# Nanobody mutations against a halobacterial Roadblock/LAMTOR2 protein

The target was a Roadblock/LAMTOR2 domain-containing protein from Halobacteria.

Target sequence: MSSSELLEFLEETAGKYHRGTVRYDGANTDVLYLRDDLREELMLSQIDQMLTRLRPEASSKEERSFPFGDLHTTVRAFDEAIILHFPIGHDRGVVVSLASETAQNLNTFIGECTRRIQG

Starting nanobody, numbered sequentially along the chain: DVQLQESGGGSVQAGGSLTLSCTASGLIFGNSFMGWYRQAPGKERELIATIITGGNTSYKDSVQGRFIITRDNTGDNTKSTVTLQMNRLKPEDTAVYYCNTYQFGTSQVTWGQGTRVTVSS

Predicted complex (target, then binder):
């Protein structure tokens, strides 16, 4: 398992722009990192709501029928955040949140994260 | 429902140390945030230290380096004890300290009853 490699990579490449990283496995949620300013109750509630919505979308049958190979990552870009969701198995995955300033070299960054999660 | 048991407050001279403890039970299988807020007389309640199930911590600048939060989980993480070691206490640390939990999945928030800490000059 490469959670420490992923966290090292995120610190090196995103630094203060790394907002958080969460790993889930069924009902089990493991918050690996959360930036200090995001630990207040209201923000925790919003993060939890987002995670609850992301889990069902990981295995959409319609997306698996697309002629693009396997879906490895979904990206949600907001004004202040980019949310990367890496489904890695049945009801298992990783969610990485970044500040929107990190959009440069997006393909390279996503590839490095995927490698460390799936390792 | 999550239940909290707090202990450890009291009075101490400036420069002294105190340890607060908080045990949460009834946690749903999985991850939670646990931490400490404090409320000084006439002030708003402020978050001062947090720790997640996996051990990652965060501290407010005013306590960084003086306060140490640690967490011990039992079994499948349905029960956790969090300890706040408060060193080099200052009169400005005088407050009621509240243990707090946030349970992911259920969005359940639980607050302790509060533990008074008084630091005299």
């Amino acid at each position: 398992m490469s959670s420490s490699e992923l966290l090292e990579f995120l610190e090196e490449t995103a630094g203060k722009y790394h907002r958080g990283t969460v790993r889930y496995d069924g009902a089990n949620t493991d918050v690996l990192y959360l930036r200090d300013d995001l630990r207040e109750e209201l923000m925790l509630s919003q993060i939890d709501q987002m995670l609850t919505r992301l889990r069902p979308e990981a295995s959409s049958k319609e997306e698996r029928s697309f002629p693009f190979g396997d879906l490895h990552t979904t990206v949600r870009a907001f004004d202040e955040a980019i949310i990367l969701h890496f489904p890695i198995g049945h009801d298992r995955g990783v969610v990485v949140s970044l500040a929107s300033e990190t959009a440069q070299n997006l393909n390279t960054f996503i590839g490095e994260c995927t490698r460390r999660i799936q390792g | 429902d999550v239940q909290l048991q707090e202990s450890g407050g009291g009075s101490v001279q400036a420069g002294g140390s105190l340890t607060l403890s908080c045990t949460a039970s009834g946690l749903i299988f999985g991850n939670s945030f646990m931490g400490w807020y404090r409320q000084a007389p006439g002030k708003e309640r402020e978050l001062i230290a947090t720790i997640i199930t996996g051990g990652n911590t965060s501290y407010k600048d005013s306590v960084q380096g003086r306060f140490i939060i640690t967490r011990d989980n039992t079994g499948d993480n349905t029960k956790s004890t969090v300890t706040l070691q408060m060193n080099r206490l200052k009169p400005e640390d005088t407050a009621v300290y509240y243990c707090n939990t946030y349970q992911f999945g259920t969005s359940q928030v639980t607050w302790g009853q509060g533990t008074r800490v008084t630091v005299s000059s």

Every structure and every statement about binding below comes from computational prediction, not from measurement.

## Position 33 and the CDR2 loop

The first trial combined the binder mutations F33I, in CDR1, and F104R, in CDR3, and ranked worse than the starting design. One phenylalanine became a smaller branched residue and the other a charged one. Neither design could be placed reliably on the target, so contacts offered no explanation.

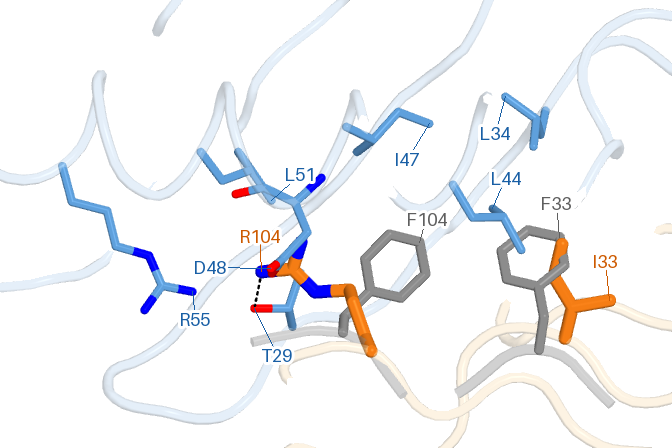
F33I and F104R with target residues including Leu34, Leu44 and Asp48; old side chains are gray, new ones orange and the target's residues blue. Only one of the repeated predictions is pictured each time, with dashes for its possible hydrogen bonds; only those that persist from model to model count as bonds in the text.

T50V and G54T, both in CDR2, were together predicted to diminish binding. The pair removed a hydroxyl at one position and replaced a flexible glycine with a branched residue at the other. The binder's placement remained uncertain, and the cost could not be assigned to either mutation.

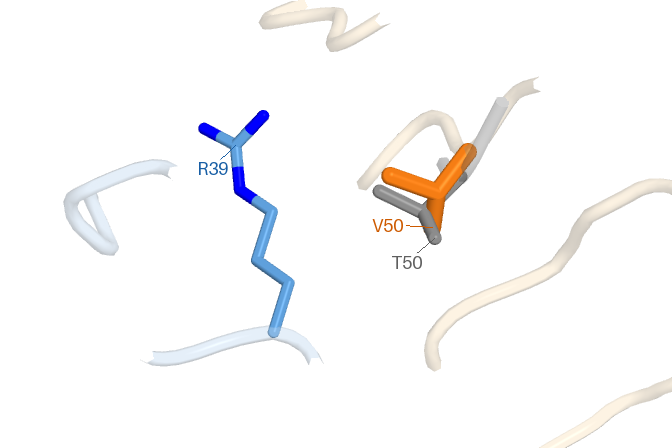
T50V with target Arg39.

With F33W in CDR1 and N56K in CDR2, the nanobody was predicted to bind worse. The larger ring and added positive charge again gave no dependable complex to interpret, and the starting sequence remained the working design.

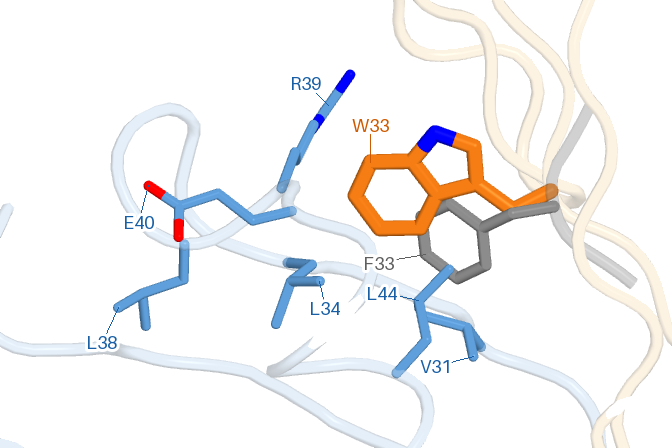
F33W with target residues including Val31, Leu34, Arg39 and Leu44.

The single CDR2 mutation G54N ranked better and was carried forward. The nanobody now had a credible position on the target, with its Asn54 hydrogen-bonded to the backbone of target Leu32, in a strand. Glycine has no side chain to offer such a bond, so the new amide plausibly helped to anchor the loop.

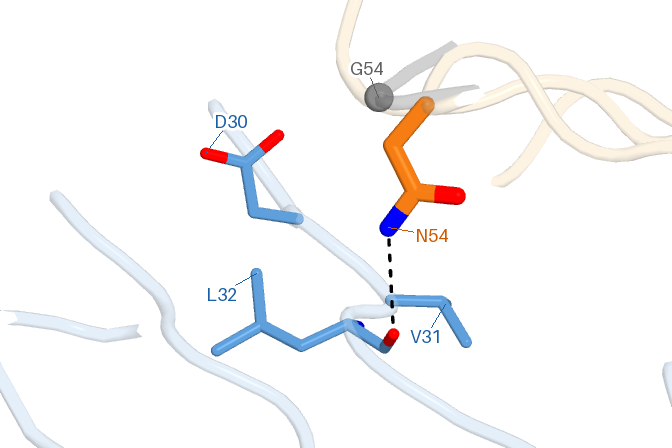
G54N with target Asp30, Val31 and Leu32.

On this background, F33W alone was predicted to bind far worse. The binder's Phe33 had rested against target Val31, Leu34, Arg39 and Leu44, whereas the tryptophan variant could not be docked with any certainty. The larger ring was probably too bulky for the space among these residues.

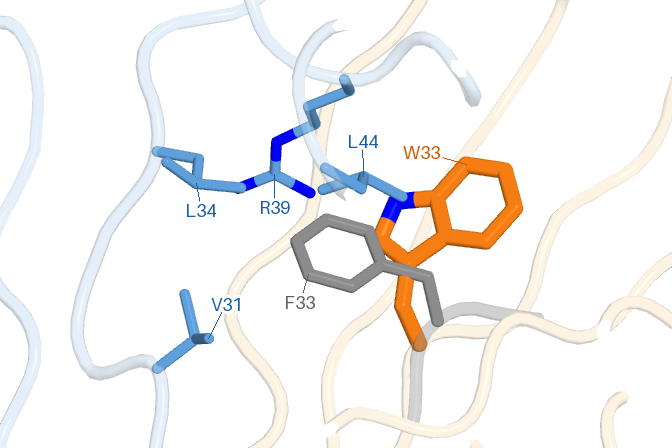
F33W with target Val31, Leu34, Arg39 and Leu44.

F33I, this time by itself, was predicted to boost binding and entered the working design. Of the phenylalanine's target partners, Ile33 kept only Leu44. Elsewhere, binder Asn31 settled against target Thr29, Ile52 met target Arg39, and Tyr102 bonded to the backbone of target Leu44, although CDR1 lost main-chain bonds to target Asn28 and Thr29. A smaller hydrophobic residue may have let the surrounding loops seat more favorably. The same mutation had ranked worse in the first trial, but in the company of F104R and without Asn54.

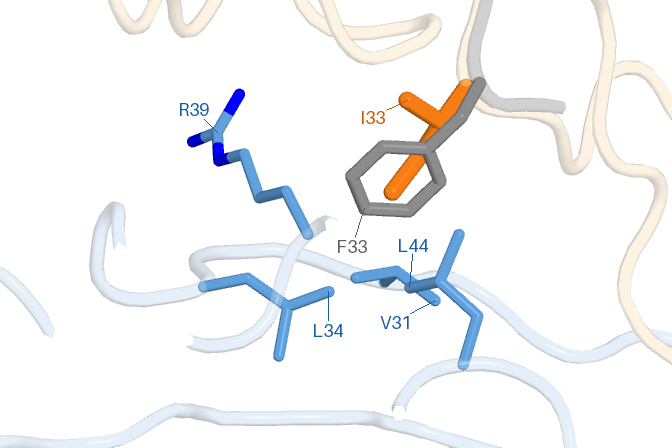
F33I with target Val31, Leu34, Arg39 and Leu44.

## The target's strands, Arg39 loop and helix

Pairing N31K in CDR1 with N56S in CDR2 gave a design that ranked worse. The binder's Asn31 had hydrogen-bonded to the backbone of target Thr29 and Val31, while lysine only grazed target Asn28. Ser56 preserved the asparagine's bonding to target Arg39. Binder Thr53 and Phe104 gained contacts, and Tyr102 lost its bond to the target backbone. The loss of the short amide at position 31 was the likelier cause, though it was not tested alone.

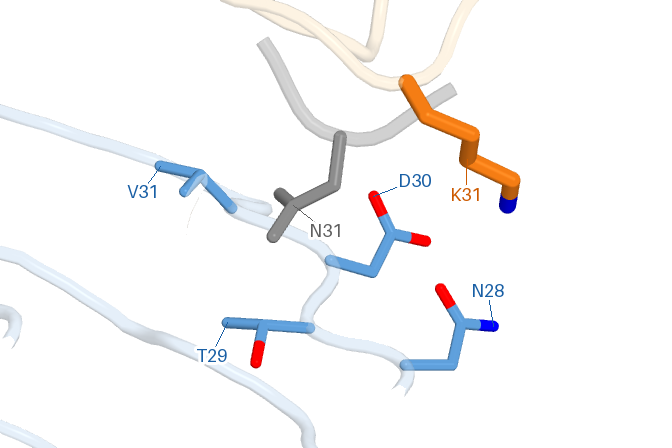
N31K with target Asn28, Thr29, Asp30 and Val31.

T50Y, in CDR2, was predicted to diminish binding sharply. The binder's Thr50 had formed a hydrogen bond with Arg39, in a target loop, and with tyrosine the complex was no longer well defined. Tyrosine also carries a hydroxyl, but at the end of a large ring, which probably could not fit where threonine had.

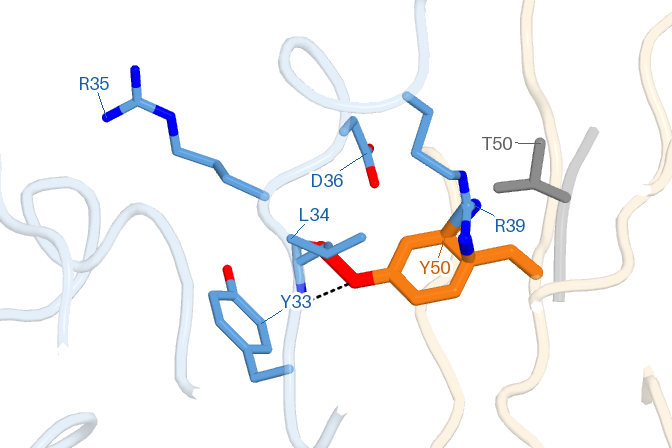
T50Y with target Tyr33, Leu34, Asp36 and Arg39.

The CDR3 mutation Y102Q ranked far worse. The binder's Tyr102 had lain against Leu44 and Ser45 of the target helix, forming hydrogen bonds to Asp48 and the Leu44 backbone. No reliable arrangement emerged for the glutamine variant. Since glutamine can also form hydrogen bonds, the result suggested that the broad aromatic surface mattered.

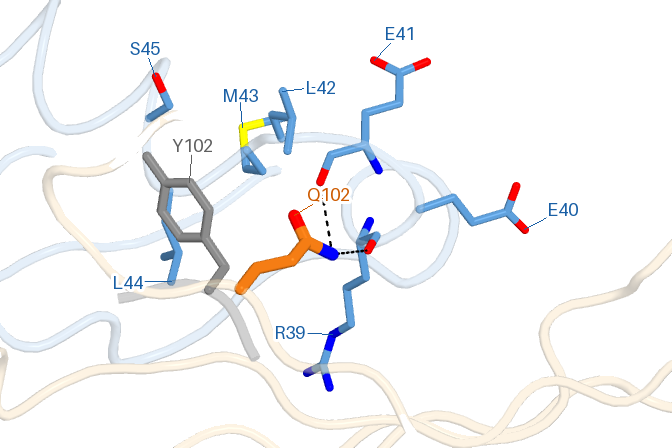
Y102Q with target residues including Glu41, Leu44 and Ser45.

A design carrying F104W and V109K, both in CDR3, was predicted to bind worse. The tryptophan kept the contacts of Phe104 with target Val31, Leu44 and Asp48 and also reached Thr29 and Leu34. The lysine stayed against target Glu41, as valine had, and added a salt bridge. Meanwhile, binder Asn31 exchanged its packing against target Thr29 for a main-chain bond, and Tyr102 lost its bond to the Leu44 backbone. The contacts did not clearly account for the decline, but a larger ring and a new ion pair evidently did not guarantee a better rank.

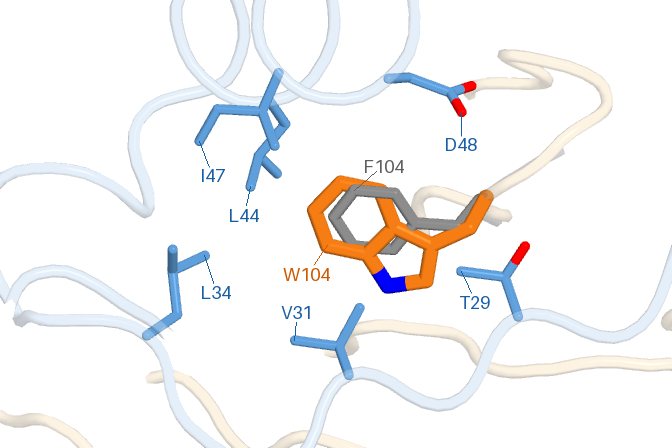
F104W with target Thr29, Val31, Leu34, Leu44 and Asp48.

S58N, in CDR2, also ranked worse. Like the serine, the binder's Asn58 touched target Asp36 and Arg39, but the hydrogen bond to Asp36 was gone. The short hydroxyl was presumably better placed for this carboxylate than the longer amide.

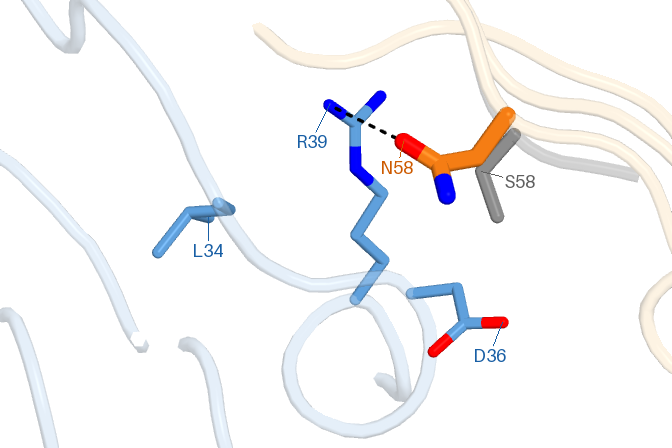
S58N with target Leu34, Asp36 and Arg39.

## CDR3 at target Asp48 and CDR2 at target Arg39

Introducing G105E in CDR3 was predicted to diminish binding greatly. The binder's Gly105 had used its backbone to hydrogen-bond with target Asp48, and the glutamate variant had no trustworthy placement. A new carboxylate so near Asp48 would be expected to repel it, and the loop may also have lost useful flexibility.

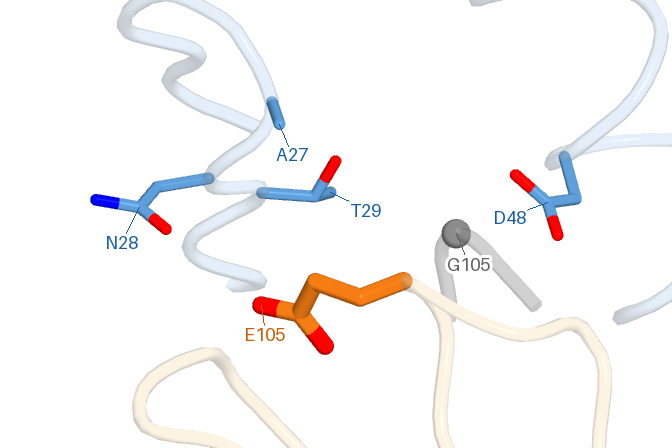
G105E with target Ala27, Asn28, Thr29 and Asp48.

N56M in CDR2 and Y102L in CDR3 together ranked far worse. Binder Asn56 had bonded to target Arg39, and Tyr102 to the target helix, and neither replacement side chain could supply such bonds. The complex became uncertain. Loss of the ring at position 102 fitted the glutamine result, but the methionine may have contributed.

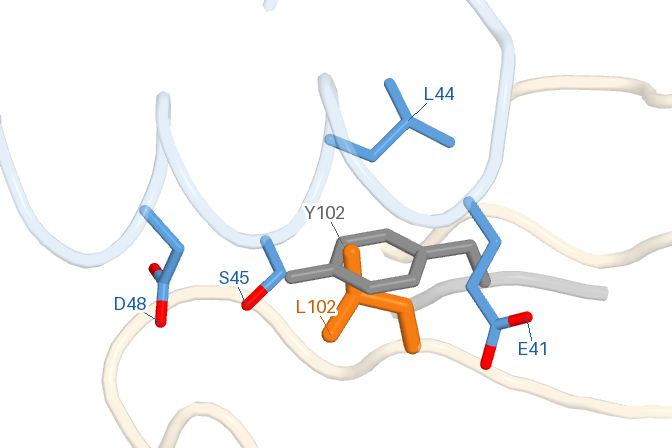
Y102L with target Glu41, Leu44, Ser45 and Asp48.

With the CDR3 mutations Y102F and G105R, the nanobody was predicted to bind worse. Its Phe102 still lay against target Leu44, Ser45 and Asp48, but without the tyrosine's hydrogen bonds. Arg105 gave up the glycine's backbone bond to Asp48 and contacted target Ala27, forming no salt bridge. Either loss could have explained the decline. The complex nevertheless stayed defined, consistent with an aromatic ring helping at position 102 and a positive charge being less disruptive than a negative one at 105.

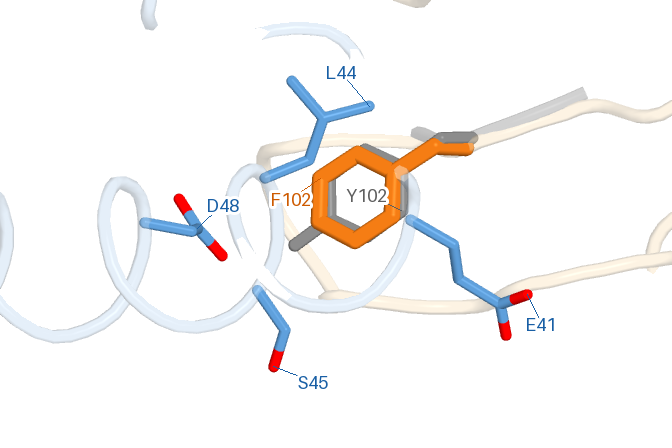
Y102F with target Glu41, Leu44, Ser45 and Asp48.

T50Q, in CDR2, ranked far worse. In place of the threonine's hydrogen bond to target Arg39, there was no dependable interface at all. Glutamine and tyrosine are both polar and both longer than threonine, so their shared outcome pointed to limited room at this binder position.

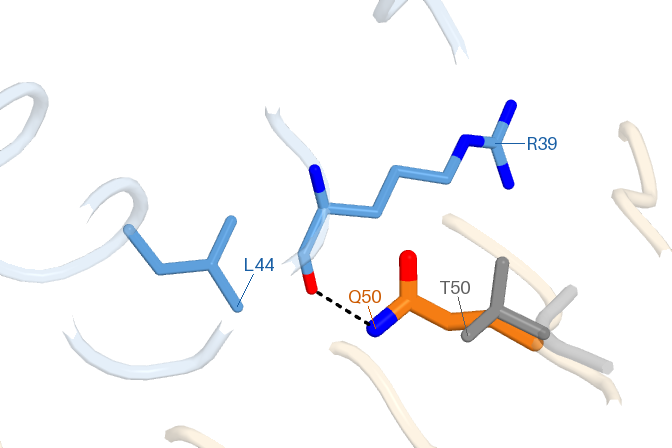
T50Q with target Arg39 and Leu44.

Combining S58P in CDR2 with S107T in CDR3 was predicted to bind far worse. The binder's Ser58 had bonded to target Asp36 and its Ser107 to target Asp48, and the double mutant could not be positioned reliably. Proline removes the hydroxyl and constrains the backbone, whereas threonine keeps a hydroxyl. This made S58P the stronger suspect, although the two were not separated.

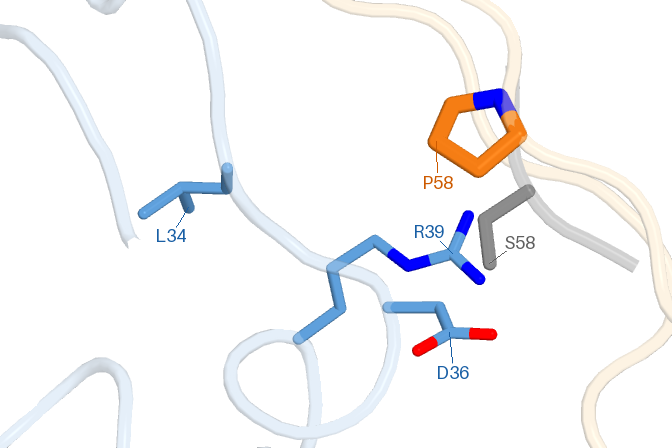
S58P with target Leu34, Asp36 and Arg39.

## Binder residues along the target's strands and the interface edge

The neighboring CDR2 mutations I52L and T53S were predicted to boost binding, and both joined the working design. Leu52 touched the same target residues as isoleucine had, Val31, Tyr33 and Arg39, and neither residue at position 53 made a lasting contact. Binder Asn31 gained bonds to the backbone of target Ala27 and Thr29, while Tyr102 lost its bond to the Leu44 backbone. Removing branches close to the main chain may have eased the loop's fit, but the local contacts did not explain the gain.

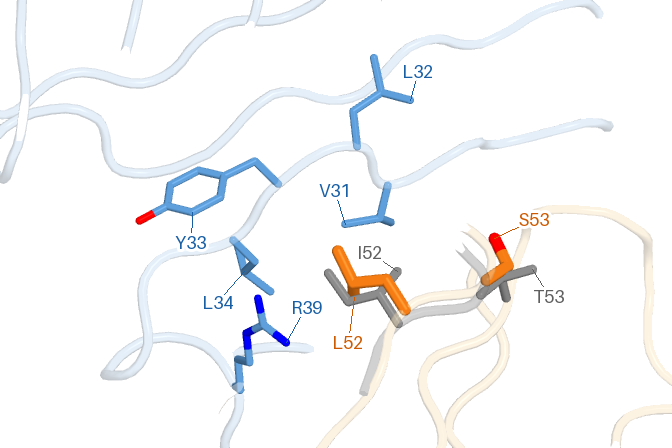
I52L and T53S with target Val31, Leu32, Tyr33, Leu34 and Arg39.

G30S in CDR1 together with V109S in CDR3 ranked better, and the pair was retained. The binder's Ser30, like the glycine, only brushed the target near Thr29 and Asp30. Ser109 kept the valine's contact with target Glu41 and added a hydrogen bond, a natural pairing of hydroxyl and carboxylate. Binder Phe104 also reached target Leu51 and Trp111 met Glu41, while Asn31 lost its main-chain bond to Thr29. The contacts favored Ser109 as the explanation, without isolating it.

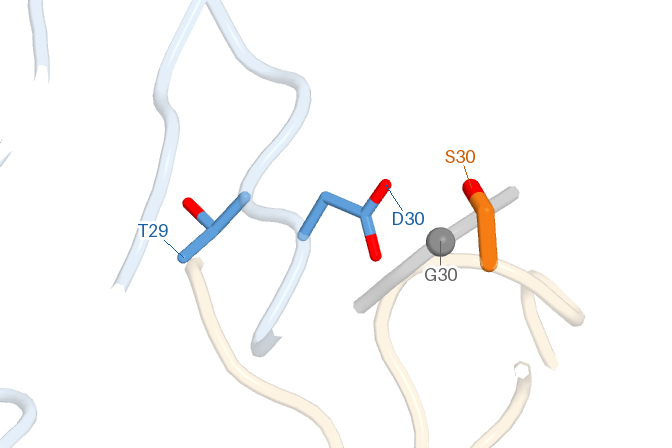
G30S with target Thr29 and Asp30.

T57P, in CDR2, left predicted binding essentially unchanged and was not kept. Threonine and proline alike made only marginal contact with target Arg39, although the backbone of binder Asn56 gained a bond to it. The side chain at position 57 seemed to contribute little.

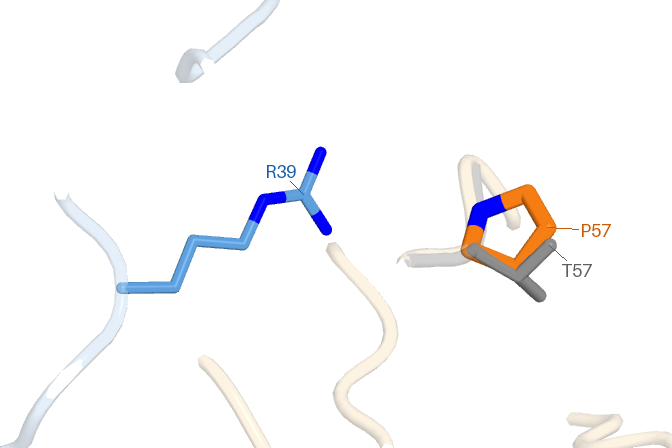
T57P with target Arg39.

## The interface as a whole

The best design carried G30S, F33I, I52L, T53S, G54N and V109S. It ranked far better than the starting nanobody, and its interface was predicted with moderate confidence.

Final sequence: DVQLQESGGGSVQAGGSLTLSCTASGLIFSNSIMGWYRQAPGKERELIATILSNGNTSYKDSVQGRFIITRDNTGDNTKSTVTLQMNRLKPEDTAVYYCNTYQFGTSQSTWGQGTRVTVSS

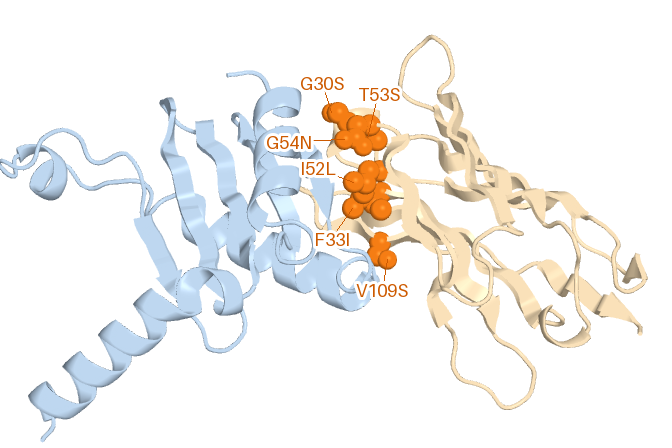
The final complex, with the target pale blue, the binder pale orange and the side chains that differ from the start shown as orange spheres.

Along the target's strands, the predictions favored short amides that bond to the backbone: binder Asn54 at target Leu32, and Asn31 at target Ala27 and Thr29. Beside them, they favored medium-sized aliphatic residues, with binder Ile33 against target Val31 and Leu44, and Leu52 against target Val31, Tyr33 and Arg39.

At the target loop bearing Asp36 and Arg39, the preference was for small polar side chains. Binder Thr50 and Asn56 bonded to Arg39 and Ser58 to Asp36, with framework Leu47 lying against target Arg39 and Glu40.

On the target helix, the predictions favored aromatic rings flanked by small hydrogen-bond donors. Binder Tyr102 covered target Leu44 and Ser45, and Phe104 spanned the surface from target Val31 to Ile47 and Leu51. Binder Tyr102, Ser107 and the Gly105 backbone bonded to target Asp48, while Ser109 and framework Tyr37 and Trp111 engaged target Glu41.

The predictions weighed most clearly against tryptophan at binder position 33, longer side chains at 50, glutamine in place of the ring at 102, an acid at 105, and loss of the hydroxyl at 58. Every design that introduced lysine or arginine also ranked worse, though always alongside another mutation. Despite the acidic residues at this site, the favored partners were compact, neutral groups able to form hydrogen bonds.